The surface that this minibinder covered belonged to a bacterial four helix bundle protein. It was mostly helical, with a patch of small and nonpolar side chains bordered by arginines and a lysine.

Target sequence: MEKNKINNEPSRSRADELEERLIDFAVRIIKLSSCLPKTPAGKHTAGQILRSGTSPAPNYGEARGAESHADFVHKVRIVLKELNETSIWLRVIERSRILKPELLTEIIQENNELCRIFTASLATARKGKQ

Starting binder, 72 residues: WKPMAEAIIDFMMSLSSEQTDEDYALLDAYQAAEKAGDTGAMKRAKGQLREMAKDHPEVFKFMFGKDADSDQ

Co-folded model of the target and the binder:
Amino acid sequence: MEKNKINNEPSRSRADELEERLIDFAVRIIKLSSCLPKTPAGKHTAGQILRSGTSPAPNYGEARGAESHADFVHKVRIVLKELNETSIWLRVIERSRILKPELLTEIIQENNELCRIFTASLATARKGKQ
Amino acid sequence: WKPMAEAIIDFMMSLSSEQTDEDYALLDAYQAAEKAGDTGAMKRAKGQLREMAKDHPEVFKFMFGKDADSDQ
Repeated sequence: MEKNKINNEPSRSRADELEERLIDFAVRIIKLSSCLPKTPAGKHTAGQILRSGTSPAPNYGEARGAESHADFVHKVRIVLKELNETSIWLRVIERSRILKPELLTEIIQENNELCRIFTASLATARKGKQ
Repeated sequence: WKPMAEAIIDFMMSLSSEQTDEDYALLDAYQAAEKAGDTGAMKRAKGQLREMAKDHPEVFKFMFGKDADSDQ
């Protein structure tokens, strides 16, 4: 049987693993945003980080389905842009003490690692453009 | 294009589990050396990239094209 066209419960690929990481990241952002106080600063920050932090996962999904080099580069750039913005909002939350720093350490670290992955992916795709 | 997208992601993910921030920056180092005309630094960065991408030769060939074989 010639396999690999129809998923047959294969072991998770690294691209699938990254998708799961971005989904988990989005979920953690949703939970974090719900913990922000109902002050004007908390509401503003919650709205901003909710938008930026939940956008990487669907844009990555679109990048995986890219039909061209340009489409892949475009979608990966969007993922990276949203992750960078989310990183800034997390630092704003941390430095303003709106939440306890202990709540932010792991998500900031994951955000940074995700940024590294997508920065390198974008650079690789651009190096080989044809 | 989807197979190349998956290969690039797979290569980058292999780096995240085993490598340092400097490894992620090797392509940047190559490009900076190229801009500066520093052929020694280019060769070093390219060699390190080839070793790191040894399990993803199609990604290395995508990045360098005909130059992928040009250690000669």

At the outset, the binder's first helix reached from target Phe72 to Ile117, its second helix lay along target Arg116 to Lys127, and its fourth also approached Lys127. Each trial was compared with the best design up to that point, the parent sequence. All structures and effects came from prediction, and none was confirmed by experiment.

## Trial 1: M12K/Y24K

M12K/Y24K ranked worse than the starting sequence. Binder Met12 had rested on target Ala120 and Ser121, and binder Tyr24 on target Arg116, Ile117 and Ala120. The variant could not be placed reliably. Two positive charges probably suited this largely nonpolar patch poorly, especially beside an arginine.

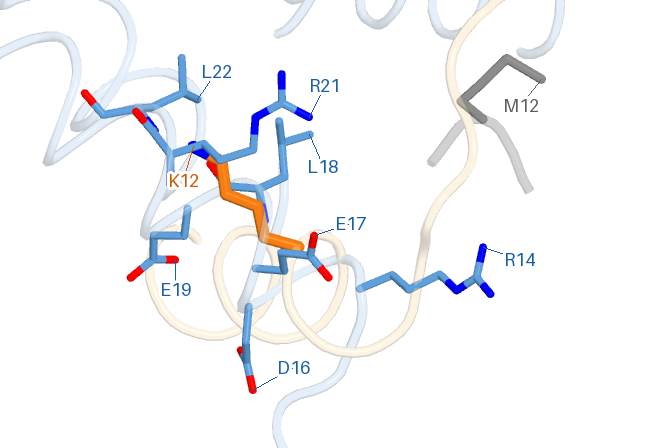
M12K is overlaid on the parent pose, with the old side chain gray, the new one orange, and target residues including Arg14, Glu17 and Leu18 blue. These views use one predicted model apiece and draw its polar contacts as dashes; a bond that most other predictions lack is treated as absent in the text.

## Trial 2: I8L

I8L was disfavored by the calculation. Ile8, in the binder's first helix, had fitted against target Ser121, Thr124 and Ala125, and with leucine the binding mode became uncertain. Since the two side chains share size and hydrophobicity, the position of the branch seemed to matter.

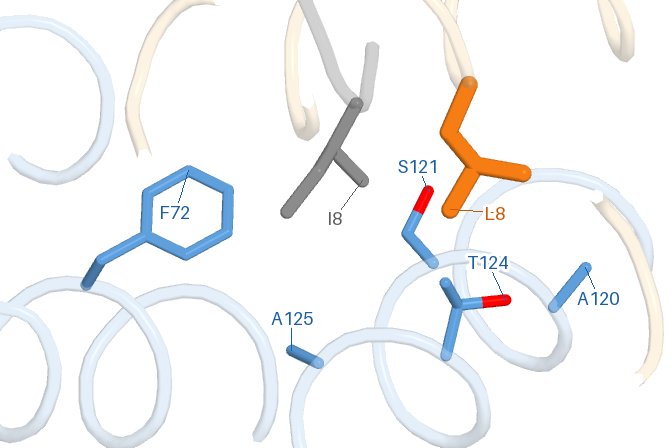
I8L is shown with target Phe72, Ser121, Thr124 and Ala125.

## Trial 3: D10Y/Q31S

The predicted effect of D10Y/Q31S was negative. Binder Asp10 had formed a salt bridge with target Arg14, whereas binder Gln31 only grazed target Lys127. Removing the charge pair was a plausible cost, but the substitutions came together and gave no dependable structure.

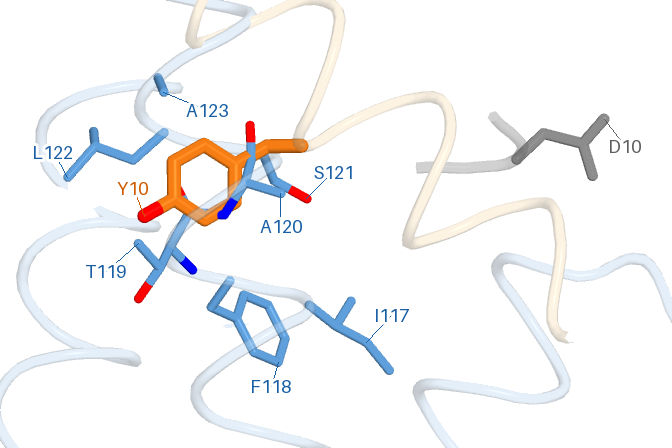
D10Y is superimposed on the parent pose, with target Ile117 through Ala123 drawn.

## Trial 4: Y24F/Q31F

Y24F/Q31F, both in the second helix, was expected to enhance affinity and became the parent sequence. Binder Phe24 kept the contacts with target Arg116, Ile117 and Ala120, while binder Phe31 now lay against target Ala123 and Lys127. That lysine gained a hydrogen bond from binder Tyr30 and a salt bridge with binder Glu34. In exchange, binder Leu27 left target Ala123 and Lys127, and binder Met63 lost its backbone hydrogen bond to the lysine. Better nonpolar coverage may have helped, though this trial could not divide the credit.

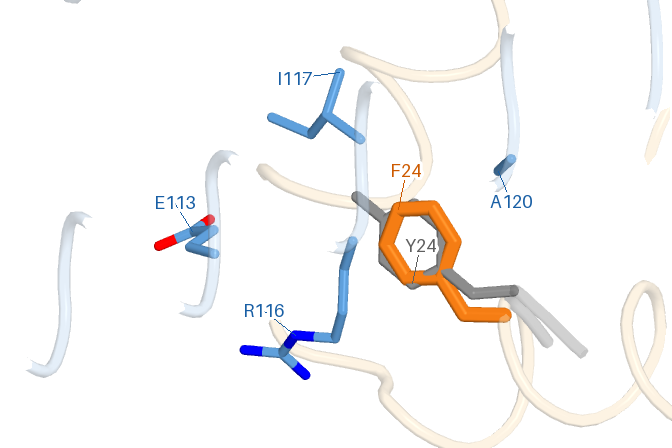
Y24F is shown with target Glu113, Arg116, Ile117 and Ala120.

## Trial 5: M13S

M13S was expected to reduce affinity. From the first helix, binder Met13 had stretched across target Arg14, Glu17, Leu18 and Ile117. Serine reached only Arg14, presumably leaving the two hydrophobic residues less well covered.

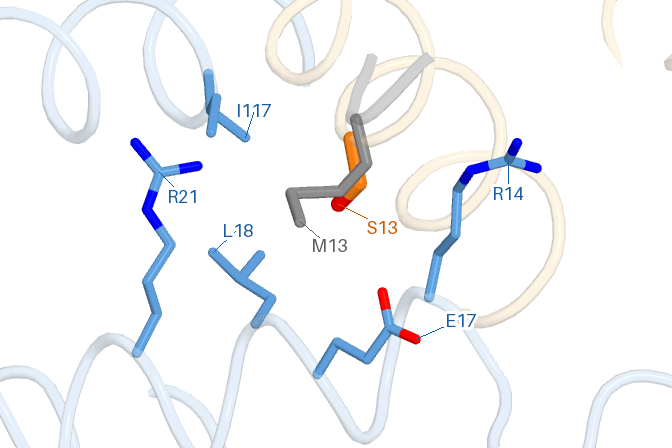
M13S appears with target Arg14, Glu17, Leu18 and Ile117.

## Trial 6: I9Q/D21E

I9Q/D21E ranked far worse. Binder Ile9 had sat among target Ala15, Tyr60 and Phe72, and binder Asp21 had paired with target Arg116. No trustworthy complex emerged. A polar amide in a hydrophobic site was the likelier problem, although the longer acid might also have strained the salt bridge.

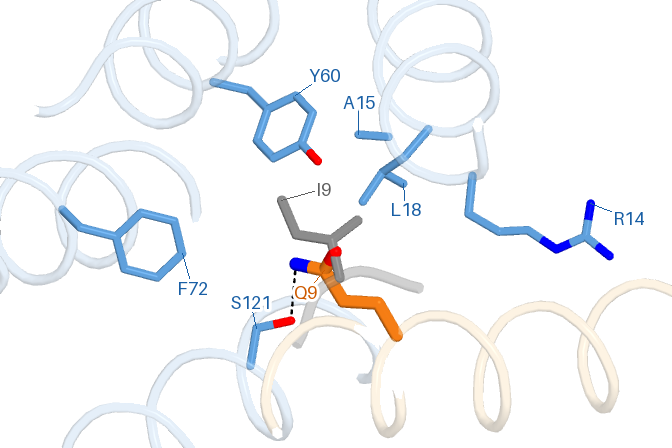
I9Q is shown with target Ala15, Leu18, Tyr60 and Phe72.

## Trial 7: M12Q

The calculation strongly disfavored M12Q. Binder Met12 had covered target Ala120, Ser121 and Thr124, and the variant had no well-defined placement. Glutamine is about as long as methionine, which pointed to the cost of burying a polar group here.

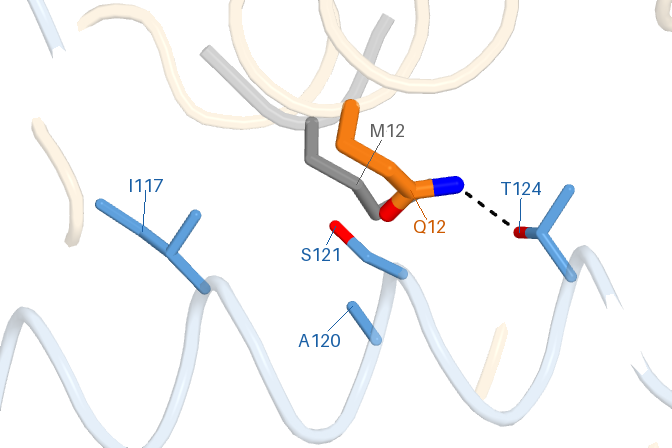
M12Q appears with target Ile117, Ala120, Ser121 and Thr124.

## Trial 8: W1T/S16I

W1T/S16I had a large negative predicted effect. The binder's terminal Trp1 had leaned on target Ala66, Ser68, His69 and Phe72, and binder Ser16, in the first helix, on target Ile117. Without a reliable model of the variant, the change at the terminus could not be separated from possible crowding at position 16.

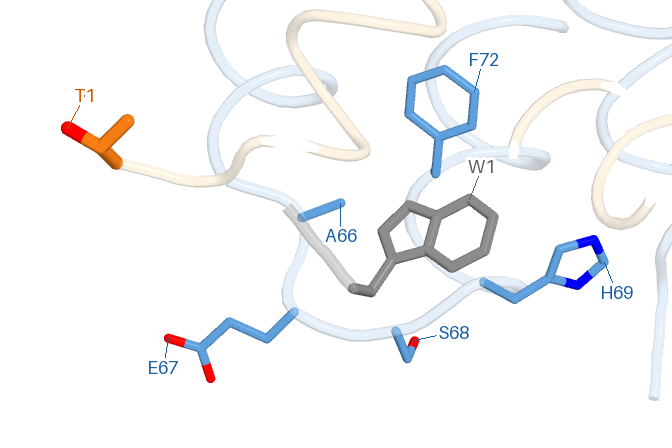
W1T is overlaid on the parent pose, with target Ala66, Ser68, His69 and Phe72.

## Trial 9: M12I

M12I ranked better and was carried forward. Binder Ile12 still touched target Ala120 and Ser121 but traded Thr124 for Ile117. Nearby, binder Ile8 lost contact with target Ser121, and binder Ser16 with target Ile117. Set beside the glutamine result, this suggested that the site preferred a nonpolar side chain, and that a compact, branched one fitted better than a flexible one.

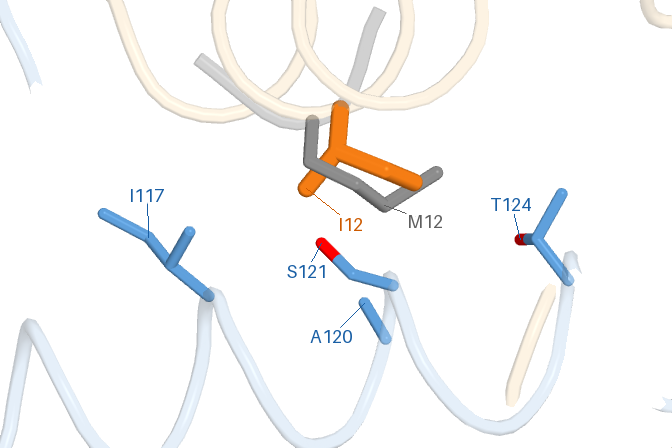
M12I is shown with target Ile117, Ala120, Ser121 and Thr124.

## Trial 10: F64W

F64W ranked about the same, so the parent sequence stayed. Either ring, in the binder's fourth helix, rested against target Lys127. The larger one found no new partner, and the lysine lost its polar links to binder Tyr30 and Glu34 with no evident net cost.

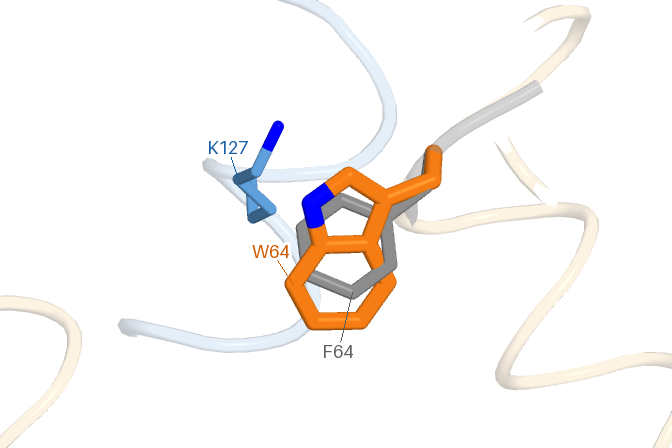
F64W is drawn with target Lys127.

## Trial 11: P3E/I12P

P3E/I12P was expected to reduce affinity sharply. Binder Pro3 lay in a loop without lasting target contact, whereas binder Ile12 sat on target Ile117, Ala120 and Ser121. The variant's position was unresolved. Proline lacks the amide hydrogen that a helix needs, so it may have distorted the first helix at the center of the interface.

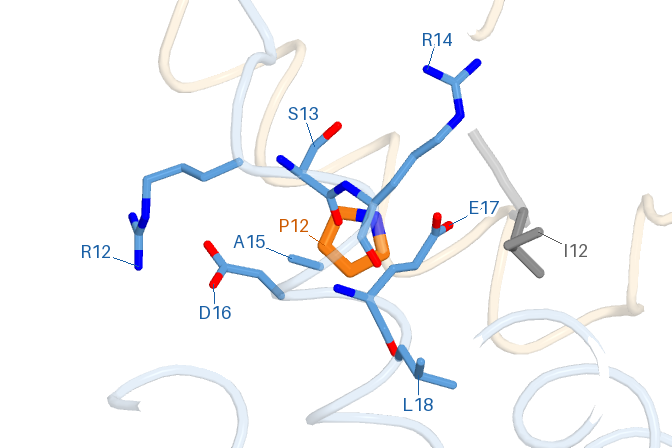
I12P is superimposed on the parent pose, with target Arg12 through Leu18 drawn.

## Trial 12: A5Y/F24Y

A5Y/F24Y was disfavored by the calculation. Binder Ala5 had touched target Phe72, and tyrosine added packing against target His69 and a hydrogen bond to its backbone. Binder position 24 stayed on target Arg116 and Ala120. Elsewhere, binder Ile8 regained target Ser121 and binder Ile9 lost target Tyr60. These contacts did not readily explain the decline.

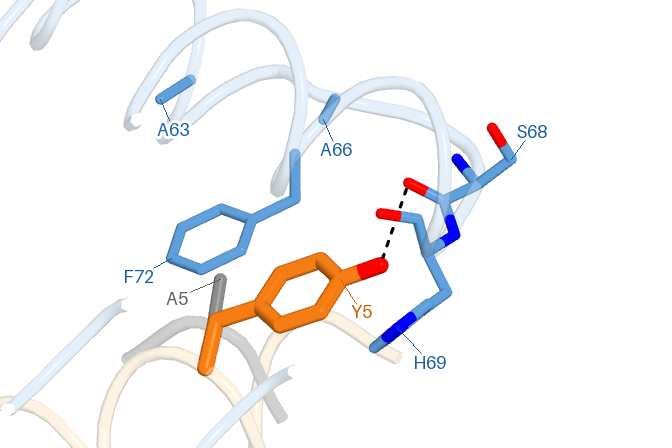
A5Y appears with target Ala66, His69 and Phe72.

## Trial 13: E34Q/F62N

E34Q/F62N ranked far worse. Binder Glu34 had made the salt bridge to target Lys127, and binder Phe62, in the fourth helix, had spanned target His69, Ala125 and Gly128. The prediction settled on no clear arrangement. Losing the charge, the ring or both could have been responsible.

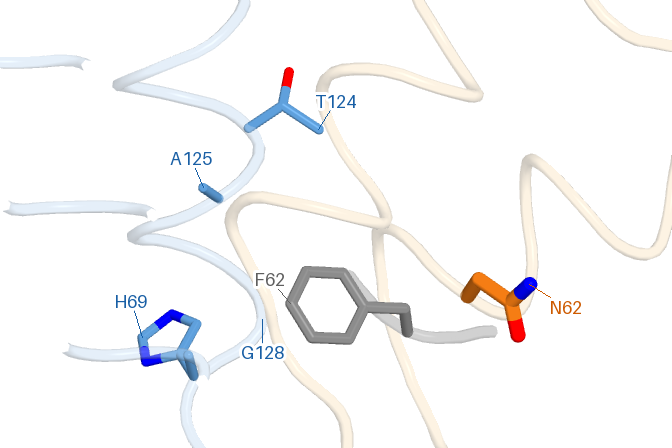
F62N is overlaid on the parent pose, with target His69, Thr124, Ala125 and Gly128.

## Trial 14: F31L/E34R

The predicted effect of F31L/E34R was strongly negative. Binder Leu31 kept target Ala123 but no longer reached Lys127, and binder Arg34 merely brushed target Lys127 and Gly128, with the salt bridge gone. Binder Tyr30 and Met63 also let go of the lysine. A smaller side chain and a like charge together appeared to undo much of the cradle around it.

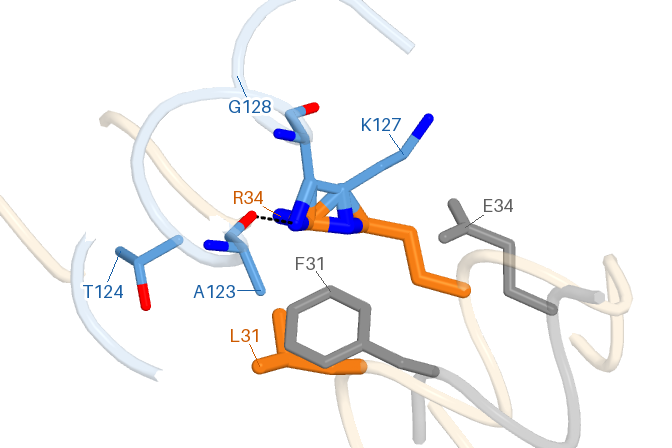
F31L/E34R is shown with target Ala123, Thr124, Lys127 and Gly128.

## Trial 15: W1Q/T20P

W1Q/T20P ranked far better and became the parent sequence. Binder Trp1 had contacted target Glu67, Ser68, His69 and Phe72, yet glutamine made no persistent contact. Binder position 20 only skimmed target Arg116 before and after, and binder Ile8 recovered target Ser121. The contacts hardly accounted for so large a gain. Proline may have steadied the start of the second helix, where its rigid backbone is often welcome, but neither substitution was tested alone.

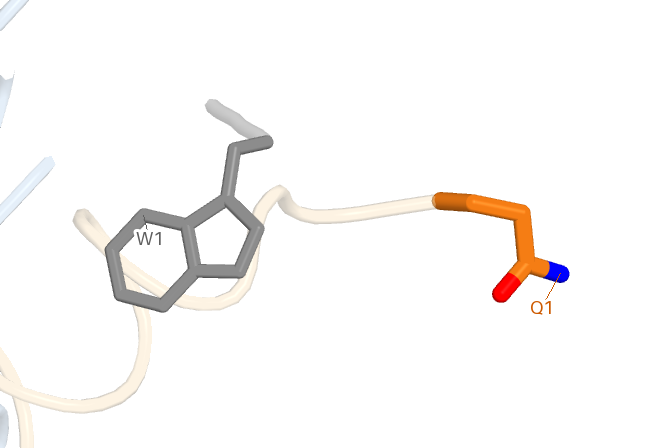
W1Q is shown with the old binder laid onto the new pose and no target residue near enough to draw.

## Trial 16: L26I

The predicted effect of L26I was neutral, and it was not kept. Neither side chain at this second-helix position engaged the target consistently, which probably explained the indifference.

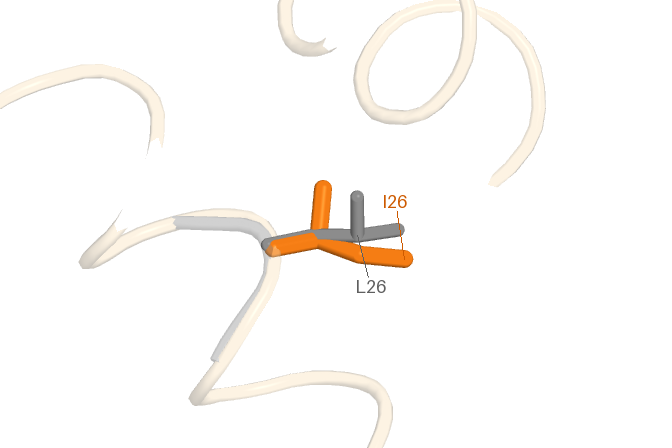
L26I is shown with no target residue close enough to draw.

## Trial 17: E6M/F64D

E6M/F64D was heavily disfavored by the calculation. Binder Glu6 had touched target Ala15 and formed a salt bridge with target Arg64, while binder Phe64 had flanked target Lys127. The variant yielded no credible binding mode. Removing a charge pair and an aromatic contact at once may have loosened two edges of the interface.

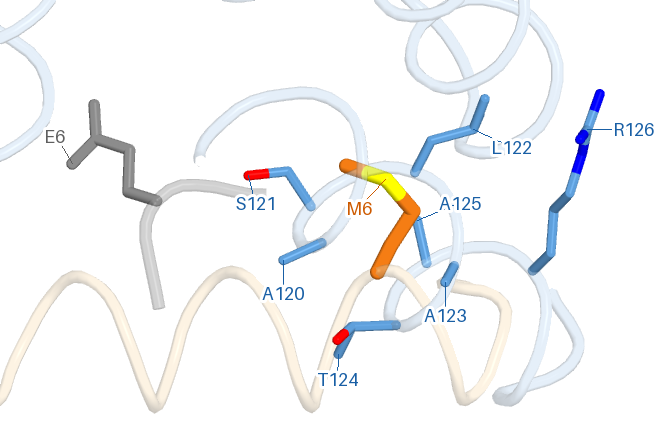
E6M is superimposed on the parent pose, with target Ala120 through Arg126 drawn.

## Trial 18: I8F/S17Y

I8F/S17Y was expected to reduce affinity greatly. Binder Ile8 had nestled against target Ser121, Thr124 and Ala125, while binder Ser17 scarcely met target Arg14. The complex could not be modelled with confidence. A ring might have overfilled a site that had already disfavored leucine, though the tyrosine could have contributed.

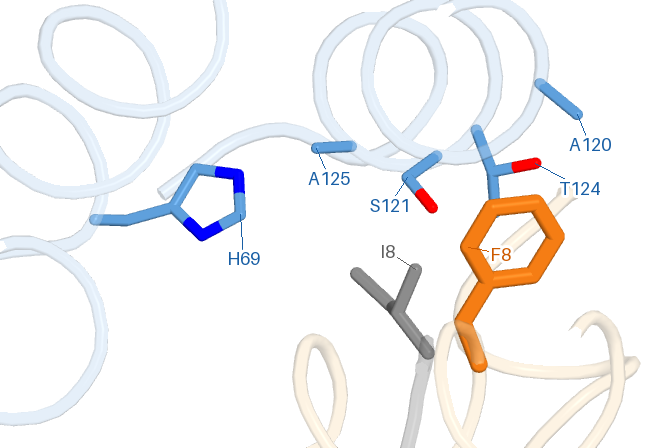
I8F is overlaid on the parent pose, with target His69, Ser121, Thr124 and Ala125.

## Trial 19: F24Y

F24Y on its own ranked worse. Binder Tyr24 held target Arg116 and Ala120 but lost Ile117, and binder Leu27 slipped off target Ala120. The added hydroxyl seemed to suit this nonpolar patch poorly, suggesting that position 24 had also played a part in trials 4 and 12.

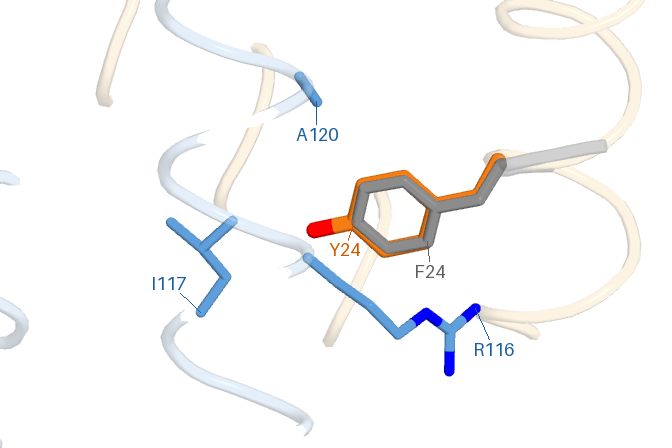
F24Y appears with target Arg116, Ile117 and Ala120.

## What the target wanted from a binder

The best design came from trial 15. It carried W1Q/M12I/T20P/Y24F/Q31F, ranked far better than the start, and had a confidently predicted interface.

Final sequence: QKPMAEAIIDFIMSLSSEQPDEDFALLDAYFAAEKAGDTGAMKRAKGQLREMAKDHPEVFKFMFGKDADSDQ

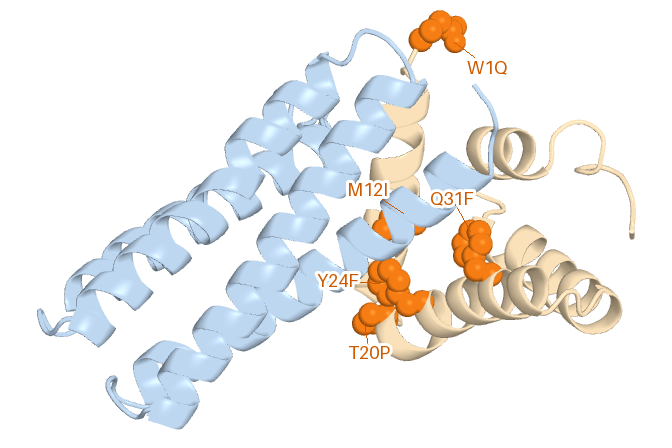
The final complex is shown with the target pale blue, the binder pale orange, and the side chains that differ from the start as orange spheres.

The predictions favored a closely fitted nonpolar center. On the binder, that meant isoleucine at positions 8 and 12, a long hydrophobic side chain at 13, and phenylalanine over tyrosine at 24, together covering the target from Ile117 to Ala125. Single substitutions supported each of these choices.

The rest of the picture leaned on contacts and paired substitutions. The favored design kept binder Ile9 against target Phe72 and binder Phe62 against target His69. It surrounded target Lys127 with binder Tyr30, Phe31, Met63 and an aromatic residue at 64. Acids at binder positions 6, 21 and 34 met target Arg64, Arg116 and Lys127, respectively, and binder Asp10 lay beside target Arg14. The terminal tryptophan was dispensable, at least when glutamine replaced it alongside proline at 20.

The calculations argued against polar or charged residues in the center, proline within the first helix, reshaping position 8, and stripping away the acids and rings that faced the target's basic rim.